# Mutating a helical minibinder against a phage protein

The target was a phage protein, or possibly one domain of it: MNKRKVTTSKEILHNLDYEAMSVTLDSSTIGKKVVPAGTVLAGVSESVFKDRKQKVKTVTNGEVSSENNICGILLTDVDLTNGDAAGSCVYRGTVNADKLAETTLAEGFTELATKLPHIVFIKGGK

The starting design was a 64-residue minibinder: SEEIADMREMVETFNEQMGTDYPPDEDIEMAMRLESPAAIGRGAAADDPNLRRLLRILYDYPRQ

Predicted structure:
Amino acid sequence: MNKRKVTTSKEILHNLDYEAMSVTLDSSTIGKKVVPAGTVLAGVSESVFKDRKQKVKTVTNGEVSSENNICGILLTDVDLTNGDAAGSCVYRGTVNADKLAETTLAEGFTELATKLPHIVFIKGGK
Amino acid sequence: SEEIADMREMVETFNEQMGTDYPPDEDIEMAMRLESPAAIGRGAAADDPNLRRLLRILYDYPRQ
């Protein structure tokens, strides 16, 4: 096998060196919609790392500075049109910043990176 | 080349995020010479977790 990266369906990840956890996305907070891969997630009222029963909500670029419960990045799309659903939340790994769901985060992820200390964000990947 | 430019951007982004000052061209060359991921821990990066992380990122750059 040469040095080529193994092809994966996990588009936001640069490589397979990551850790993820199962979280429940809270449709009553988020709304009944499809949440795209690369969306920033946070516990609704407490850190998922302190209370593993916490459901998660989505965080936009403008909310990063004030959100204290950011826990990770959504790995794959999750459909909430029929209510709460489980998703895979990456909390450690190497994430392509250009694949984050919000383009403003791809251009300014420094503050997000301080709140996700186990994720390295890169640009220049494919 | 486009690959080298991409990899240089990866190193620069890593340095900004991690507060490090790794030289892009030297570390790209080191990563390109690696025969396997196991070799990363046997050289200059043996006691440098940030460098090990960076070399793995560069090693995994897709070259297709």
């Amino acid at each position: 096998m040469n040095k080529r990266k193994v092809t994966t369906s996990k588009e936001i990840l640069h490589n397979l060196d990551y850790e993820a956890m199962s979280v429940t996305l809270d449709s009553s907070t988020i709304g009944k919609k499809v949440v795209p891969a690369g969306t920033v997630l946070a516990g609704v009222s407490e850190s998922v790392f302190k209370d593993r029963k916490q459901k998660v909500k989505t965080v936009t670029n403008g909310e990063v500075s004030s959100e204290n419960n950011i826990c990770g990045i959504l790995l794959t799309d999750v459909d909430l049109t029929n209510g709460d659903a489980a998703g895979s939340c990456v909390y450690r790994g190497t994430v392509n910043a250009d694949k984050l769901a919000e383009t403003t985060l791809a251009e300014g992820f420094t503050e997000l990176a301080t709140k996700l200390p186990h994720i390295v964000f890169i640009k220049g990947g494919k | 080349s486009e690959e080298i430019a991409d990899m240089r951007e990866m190193v620069e982004t890593f340095n900004e995020q991690m507060g490090t000052d790794y030289p892009p061209d030297e570390d790209i060359e080191m990563a390109m010479r690696l025969e396997s991921p196991a070799a990363i821990g046997r050289g200059a990066a043996a006691d440098d977790p940030n460098l090990r992380r960076l070399l793995r990122i560069l090693y995994d750059y897709p070259r297709q």

All structures and binding effects described here were computed, not measured.

The site centered on the target's last strand, Ile119 to Ile122, and the tail that followed it, Lys123 to Lys126. Around these lay target Phe109 and Ala113 in a helix, Thr94 in a strand, and His14 and Asn15 in a loop.

Binder helix 1 ran along the tail and strand, from Glu2 and Asp6 beside target Lys126 to Gln17 at the strand's backbone. Binder helix 3 brought Arg53, Ile57 and Asp60 up to target Thr94, His14 and Asn15. Each step mutated the best design so far, called the template, and was judged against it.

## Step 1: I57W

I57W made the design far less likely to bind, by the model. Binder Ile57, in helix 3, had nestled among target His14, Thr94, Val120 and Ile122, with its backbone hydrogen-bonded to His14. The tryptophan variant could not be placed reliably on the target, probably because an indole was too large for that space. Ile57 was kept.

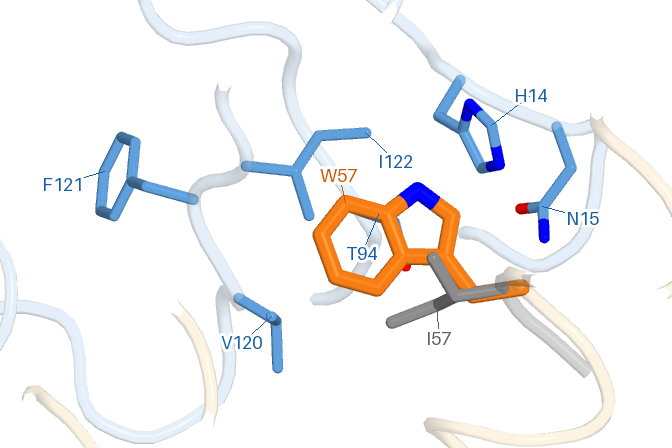
I57W laid onto the template's pose, with the old side chain gray, the new one orange, and target residues including His14, Thr94, Val120 and Ile122 blue. These views use one predicted model apiece and draw its polar contacts as dashes; only those that persist from model to model count as bonds in the text.

## Step 2: T13S

With T13S, predicted binding improved. Binder Thr13, in helix 1, had rested against target Phe109 and Ile122. Serine instead lay against target Lys123 and hydrogen-bonded to its backbone. Binder Met10 also gained contact with target Ile122, while binder Ile57 lost target Val120. Removing the methyl group may have freed the hydroxyl to reach the backbone. This variant became the template.

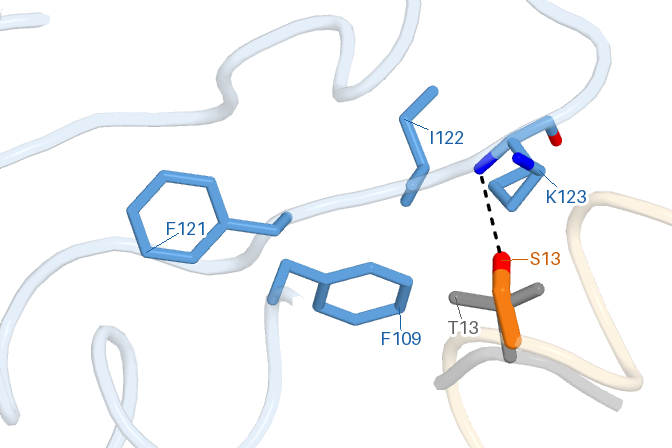
T13S beside target Phe109, Phe121, Ile122 and Lys123.

## Step 3: D6W + E16L + A44P + P62A

The calculation strongly disfavored D6W + E16L + A44P + P62A, and the template stood. Binder Asp6, in helix 1, had formed a salt bridge with target Lys126, which binder Pro62 in helix 3 only grazed. Binder Glu16 in helix 1 and Ala44 in a loop had no lasting contacts. No convincing complex emerged. Losing the salt bridge was a plausible cause, though adding or removing a proline could also have disturbed the binder's backbone.

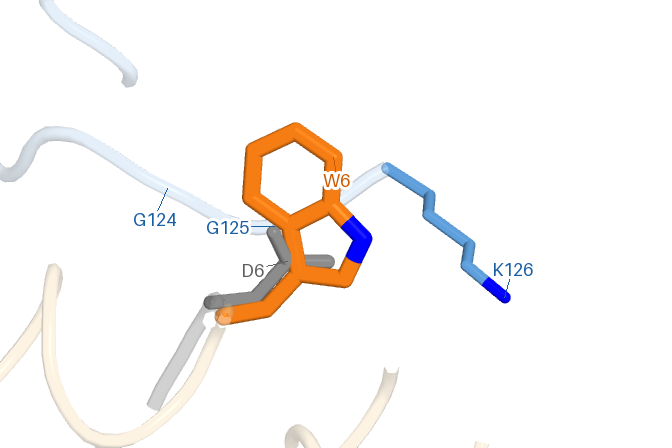
D6W near target Gly124, Gly125 and Lys126.

## Step 4: A38D

A38D left predicted binding essentially unchanged. Position 38 sat in a binder loop, where neither alanine nor aspartate made steady contact with the target, so the new charge presumably had little to act on. The mutation was not carried forward.

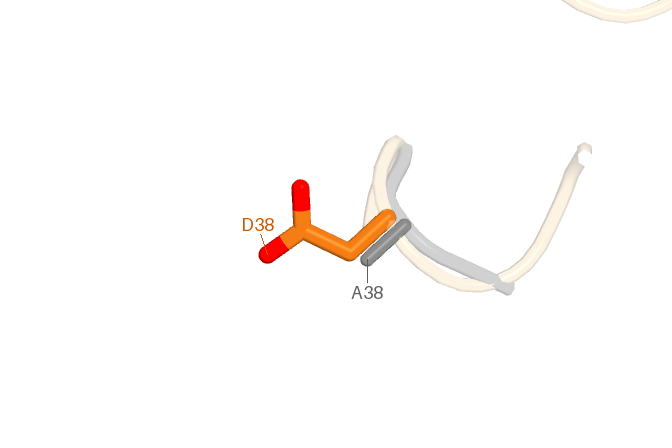
A38D, with no target residue close enough to be drawn.

## Step 5: M18F

Computed binding stayed about level with M18F. Binder Met18, in helix 1, had only brushed target Val120. Phenylalanine packed against it, and binder Ile57 regained its own contact with that valine. A ring is a reasonable partner for a valine, but the added packing brought no evident benefit, and the template kept Met18.

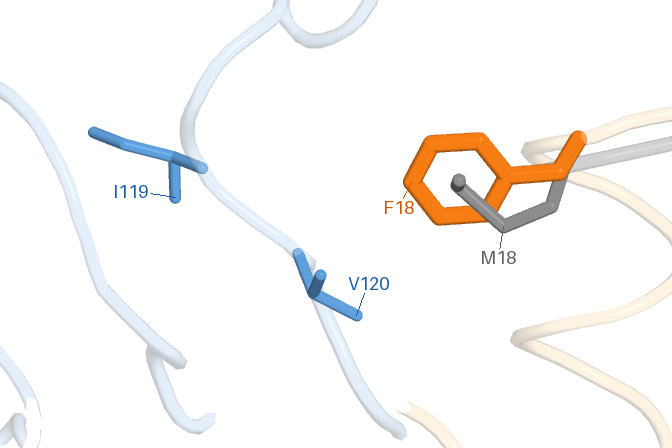
M18F next to target Ile119 and Val120.

## Step 6: D6L + E9S + M10R + Q64Y

The D6L + E9S + M10R + Q64Y variant was predicted to bind much more weakly and was dropped. In helix 1, binder Asp6 and Glu9 had lined the target's tail, while binder Met10 touched target His14, Ile122 and Gly124 and shared a backbone hydrogen bond with Lys123. The binder's terminal Gln64 had leaned on target Lys3.

The model found no dependable binding mode. Removing acids and adding arginine beside a lysine-bearing tail looked electrostatically poor, but no mutation was isolated.

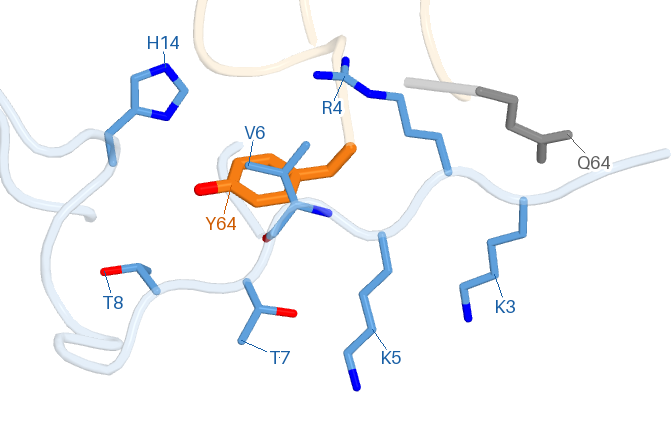
Q64Y laid onto the template's pose, near target Lys3 to Thr8 and His14.

## Step 7: M10H + Q17L + R53Y + Q64D

Computed binding fell sharply with M10H + Q17L + R53Y + Q64D, and none was retained. Binder Gln17 had hydrogen-bonded to the backbone of target Ile119 and Phe121, which a leucine side chain cannot do. Binder Arg53 had bonded to target Thr94 and the Gly93 backbone. With the packing of binder Met10 and Gln64 also at stake, and no trustworthy complex to inspect, the cause remained open.

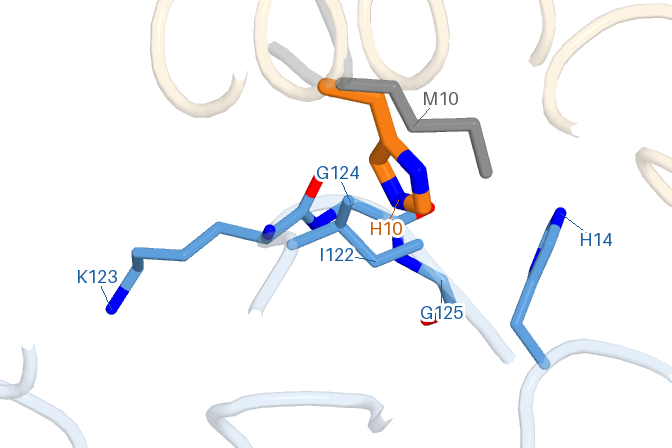
M10H laid onto the template's pose, with target His14 and Ile122 to Gly125.

## Step 8: Y61H

Y61H reduced predicted binding. Binder Tyr61, in helix 3, had lain against target Lys126. Histidine made only glancing contact with target His14 and Gly124, and binder Met10 lost its packing against target Ile122. The smaller, more polar ring probably supported the tail less well. Tyr61 stayed.

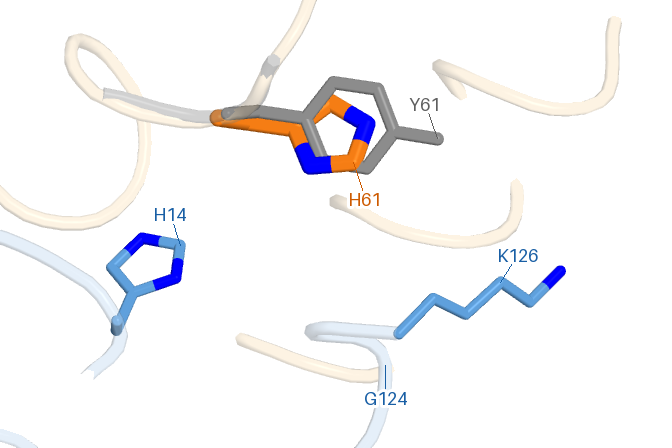
Y61H with target His14, Gly124 and Lys126.

## Step 9: E9D + S13R + D60S + Y61A

By the model, E9D + S13R + D60S + Y61A was much less likely to bind, so the template was unchanged. Binder Ser13 had hydrogen-bonded to the target Lys123 backbone, and binder Asp60 to target Asn15, while binder Glu9 and Tyr61 rested on the tail. The variant had no well-defined placement. Arginine may have crowded the serine's site, and the other, shorter side chains may have fallen short of their partners.

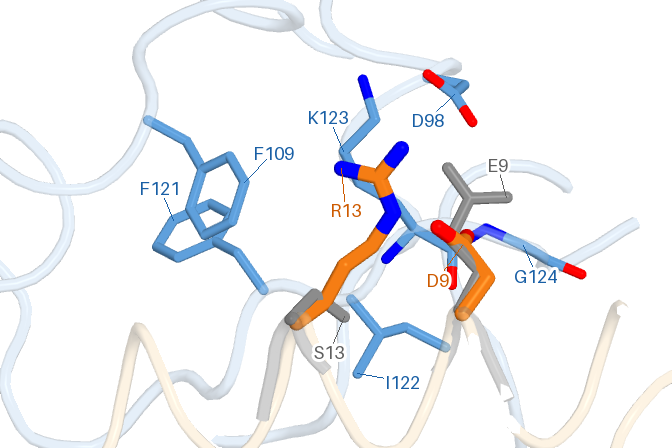
S13R and E9D laid onto the template's pose, near target Asp98, Phe109 and Phe121 to Gly124.

## Step 10: E16L + G43D + R53E + Q64R

The calculation favored E16L + G43D + R53E + Q64R, and all four entered the template. Where binder Glu16 had lacked a steady partner, leucine packed against target Phe109 and Thr110. Binder loop position 43 remained out of contact. Binder Glu53 still touched target Val120 but lacked the arginine's hydrogen bonds to Gly93 and Thr94, and binder Arg64 gave up target Lys3 for a faint contact with Lys126.

Elsewhere, binder Tyr61 shifted its packing from target Lys126 to Gly125 and hydrogen-bonded to the Lys126 backbone, and binder Glu9 came near the like charge of target Asp98. The leucine's hydrophobic contact was an attractive explanation for the gain, but E16L was never tested alone and had also been part of the disfavored step 3.

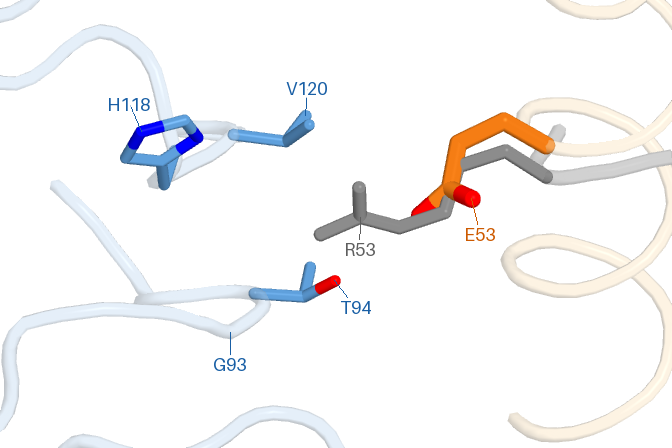
R53E beside target Gly93, Thr94, His118 and Val120.

## Step 11: E9S + Q17H

Predicted binding was greatly reduced by E9S + Q17H, and both were discarded. Serine removed the charge near target Asp98, but also much of the side chain that had lain along target Lys123 and Gly124. Histidine probably could not reproduce the hydrogen bonds from binder Gln17 to the target strand. Without a credible complex, the effects could not be separated.

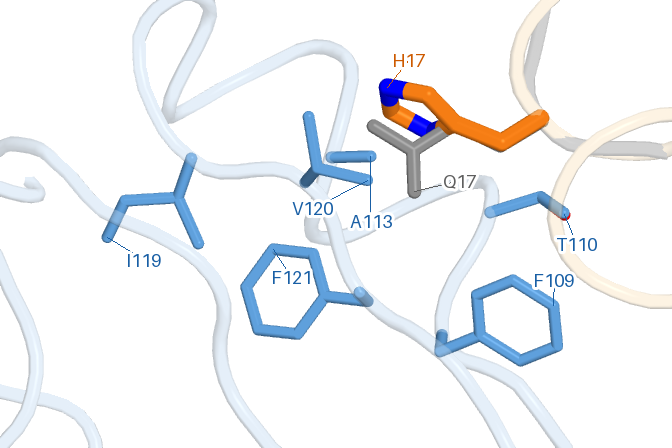
Q17H laid onto the template's pose, with target Phe109, Thr110, Ala113 and Ile119 to Phe121.

## Step 12: D6L + E9W + M10Y + Q17F

With D6L + E9W + M10Y + Q17F, the design was predicted to bind far more weakly, and the template held. The binding face of helix 1 became bulkier and more hydrophobic, losing the Asp6 carboxylate that paired with target Lys126 and the Gln17 amide that met the target strand. The model settled on no clear arrangement, suggesting that nonpolar bulk was a poor substitute along this stretch of exposed backbone.

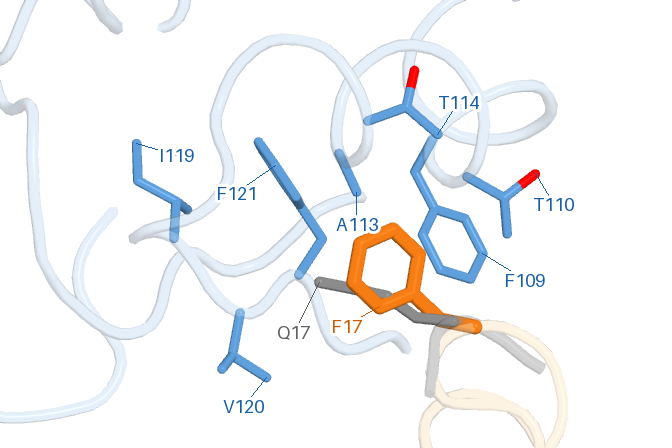
Q17F laid onto the template's pose, among target residues including Phe109, Ala113, Ile119 and Phe121.

## Step 13: D6M + E9K + E53Q + R64M

D6M + E9K + E53Q + R64M sent computed binding steeply down and was not adopted. A lysine at binder position 9 might have complemented target Asp98, but it would also have adjoined target Lys123, and D6M removed a salt bridge to target Lys126. Binder Glu53 had touched target Val120, while binder Arg64 was peripheral. No reliable structure resulted, so lost negative charge near the tail was only a possible explanation.

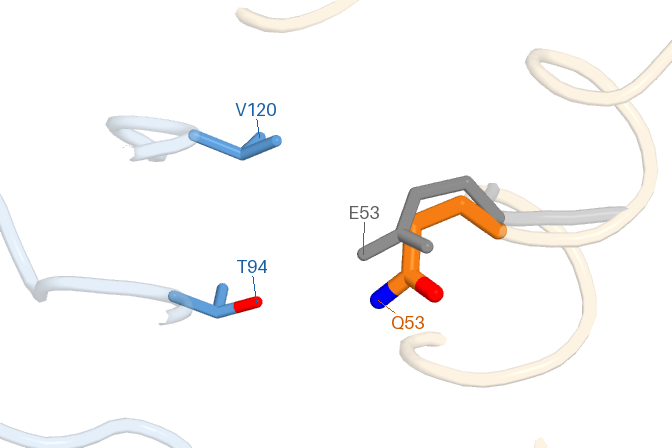
E53Q laid onto the template's pose, beside target Thr94 and Val120.

## Step 14: M18F + A44E

The M18F + A44E variant was predicted to bind more tightly and became the template. Binder Met18 by now packed against target Val120, and phenylalanine did likewise. Binder loop position 44 had no stable contact before or after, so the contacts did not explain the gain. M18F alone had been neutral in step 5, and the difference could have come from Glu44, the changed template or both.

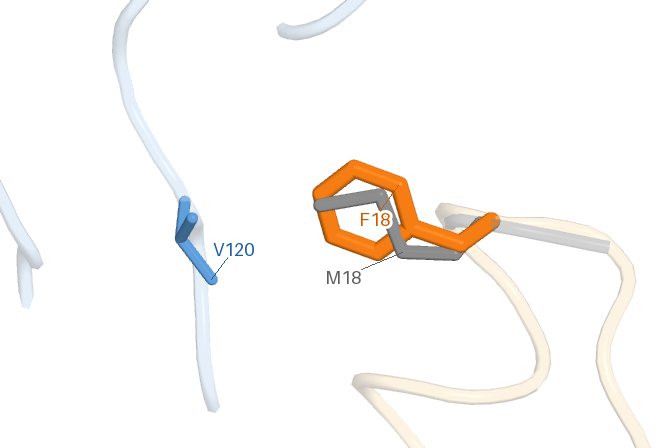
M18F against target Val120.

## Step 15: E2S + S13K

E2S + S13K was heavily disfavored by the calculation and was set aside. Binder Glu2, at the start of helix 1, had formed a salt bridge with target Lys126. Binder Ser13 was now enclosed by target Phe109, Ile122 and Lys123, still bonded to the Lys123 backbone. The variant's position was uncertain, plausibly because lysine overfilled that niche, the salt bridge was gone, or both.

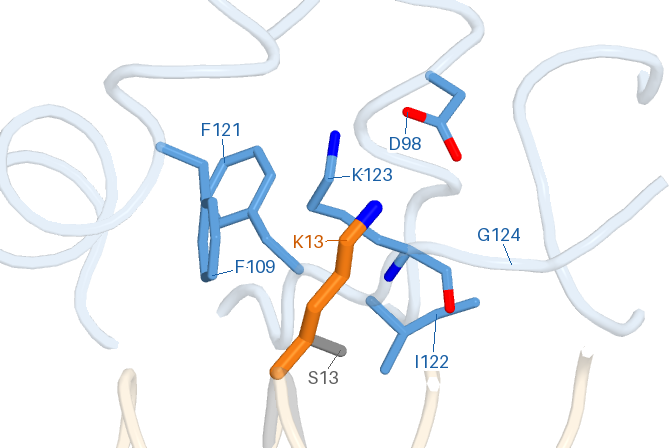
S13K laid onto the template's pose, with target Asp98, Phe109 and Phe121 to Gly124.

## Step 16: S13Y + Q17L

S13Y + Q17L made binding far less likely in the model, and neither was kept. Binder Ser13 and Gln17, a helical turn apart, had hydrogen-bonded to the target backbone, the first at Lys123 and the second at Ile119 and Phe121. Tyrosine carries its hydroxyl much farther out and leucine has no polar group, which may be why no convincing complex formed.

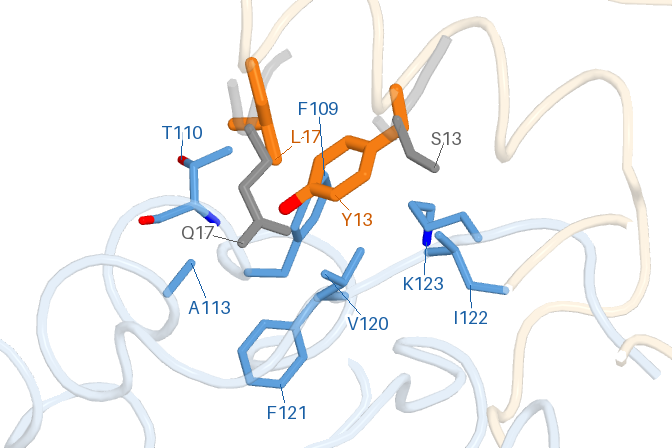
Q17L and S13Y laid onto the template's pose, near target Phe109, Thr110, Ala113 and Val120 to Lys123.

## Step 17: D6E + E9H + M10R + Y61Q

Predicted binding dropped a long way with D6E + E9H + M10R + Y61Q, leaving the template in place. Position 6 stayed acidic, but arginine put a charge where binder Met10 had met target His14 and Ile122. The binder also lost Glu9 along the tail and the Tyr61 ring, which now lay against target His14 and Gly125. The variant could not be positioned with confidence, and any of these changes could have contributed.

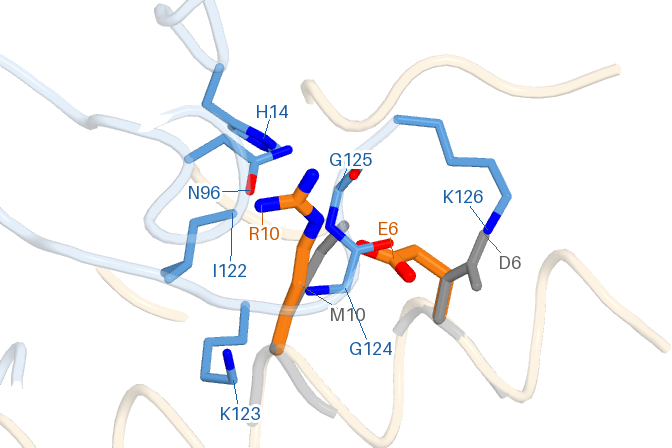
M10R and D6E laid onto the template's pose, with target His14, Asn96 and Ile122 to Lys126.

## Step 18: D6G

Computed binding went down with D6G. Binder Asp6 had packed against target Gly124 and Lys126 and formed a salt bridge with the lysine, whereas glycine merely skimmed target Lys123 and Gly124. This single mutation suggested that the charge pair was useful, although glycine may also have loosened helix 1. Asp6 was retained.

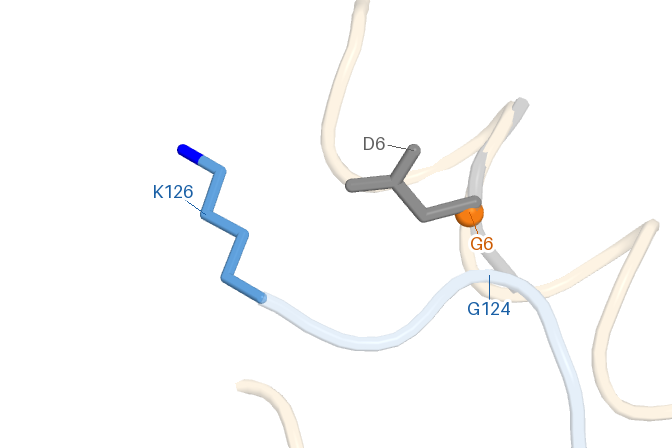
D6G beside target Gly124 and Lys126.

## Step 19: E2Y + D60N

The E2Y + D60N variant was predicted to bind much more weakly and was not taken forward. Binder Tyr2 traded the salt bridge with target Lys126 for packing and a hydrogen bond with target His14. Binder Asn60 lost the aspartate's hydrogen bond to target Asn15 and scarcely reached that loop.

Other contacts shifted too. Binder Met10, Ile57 and Arg63 picked up target Gly124, Val120 and Asp17, respectively, while binder Asp6, Phe14 and Tyr61 lost target Gly124, Val120 and His14. The new contacts apparently did not compensate for the old, though neither mutation could be blamed alone.

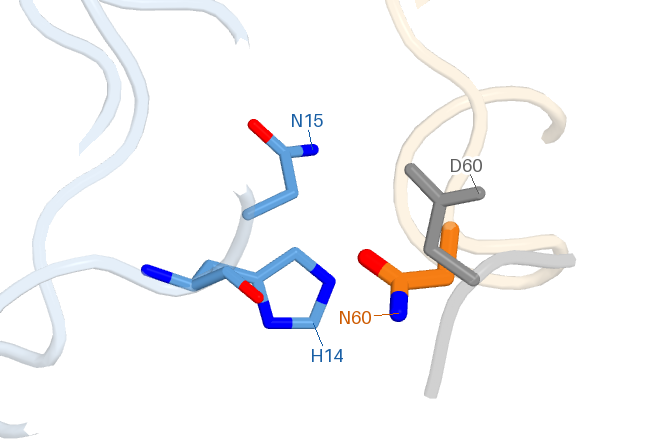
D60N with target His14 and Asn15.

## The resulting design: T13S + E16L + M18F + G43D + A44E + R53E + Q64R

The best design was the template from step 14: SEEIADMREMVESFNLQFGTDYPPDEDIEMAMRLESPAAIGRDEAADDPNLRELLRILYDYPRR

It combined the mutations of steps 2, 10 and 14. Its interface was modelled with confidence, and it was predicted to bind much more tightly than the starting design.

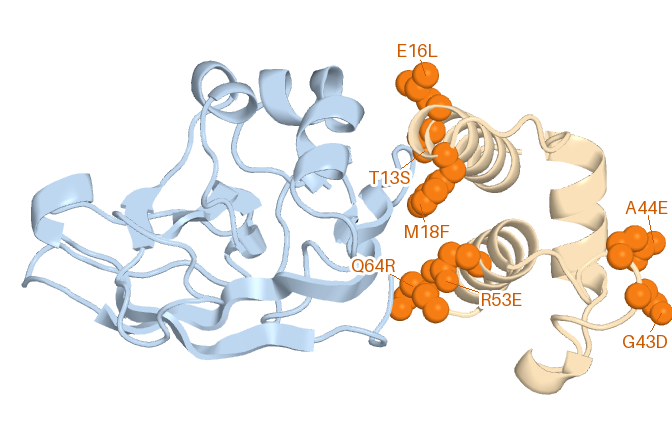
The final complex, with the target pale blue, the binder pale orange and the side chains that differ from the start as orange spheres.

## What this target wants from a binder

The predictions favored a helix 1 that met the target's exposed backbone with well-sized polar groups: a small serine at binder position 13 for target Lys123, and glutamine at 17 for target Ile119 and Phe121. Every variant with a large residue at 13 or a replacement at 17 fared badly, though each carried other mutations. Acids at binder positions 2 and 6 were favored opposite target Lys126, with the more direct evidence for Asp6.

Nonpolar packing surrounded these polar contacts in the favored design. Binder Met10 lay against target His14 and Ile122, binder Leu16 against target Phe109 and Thr110, and binder Phe14 and Phe18 against target Val120. On helix 3, the calculation preferred isoleucine to tryptophan at 57 and tyrosine to histidine at 61. Binder Asp60, bonded to target Asn15, also appeared worth keeping, whereas the hydrogen bonds of binder Arg53 could be given up within a favored combination.

The predictions argued against extra bulk at binder positions 13 and 57, against removing acids or adding positive charge along the stretch of helix 1 that faced the target's tail, and against trading backbone hydrogen bonds for hydrophobic side chains.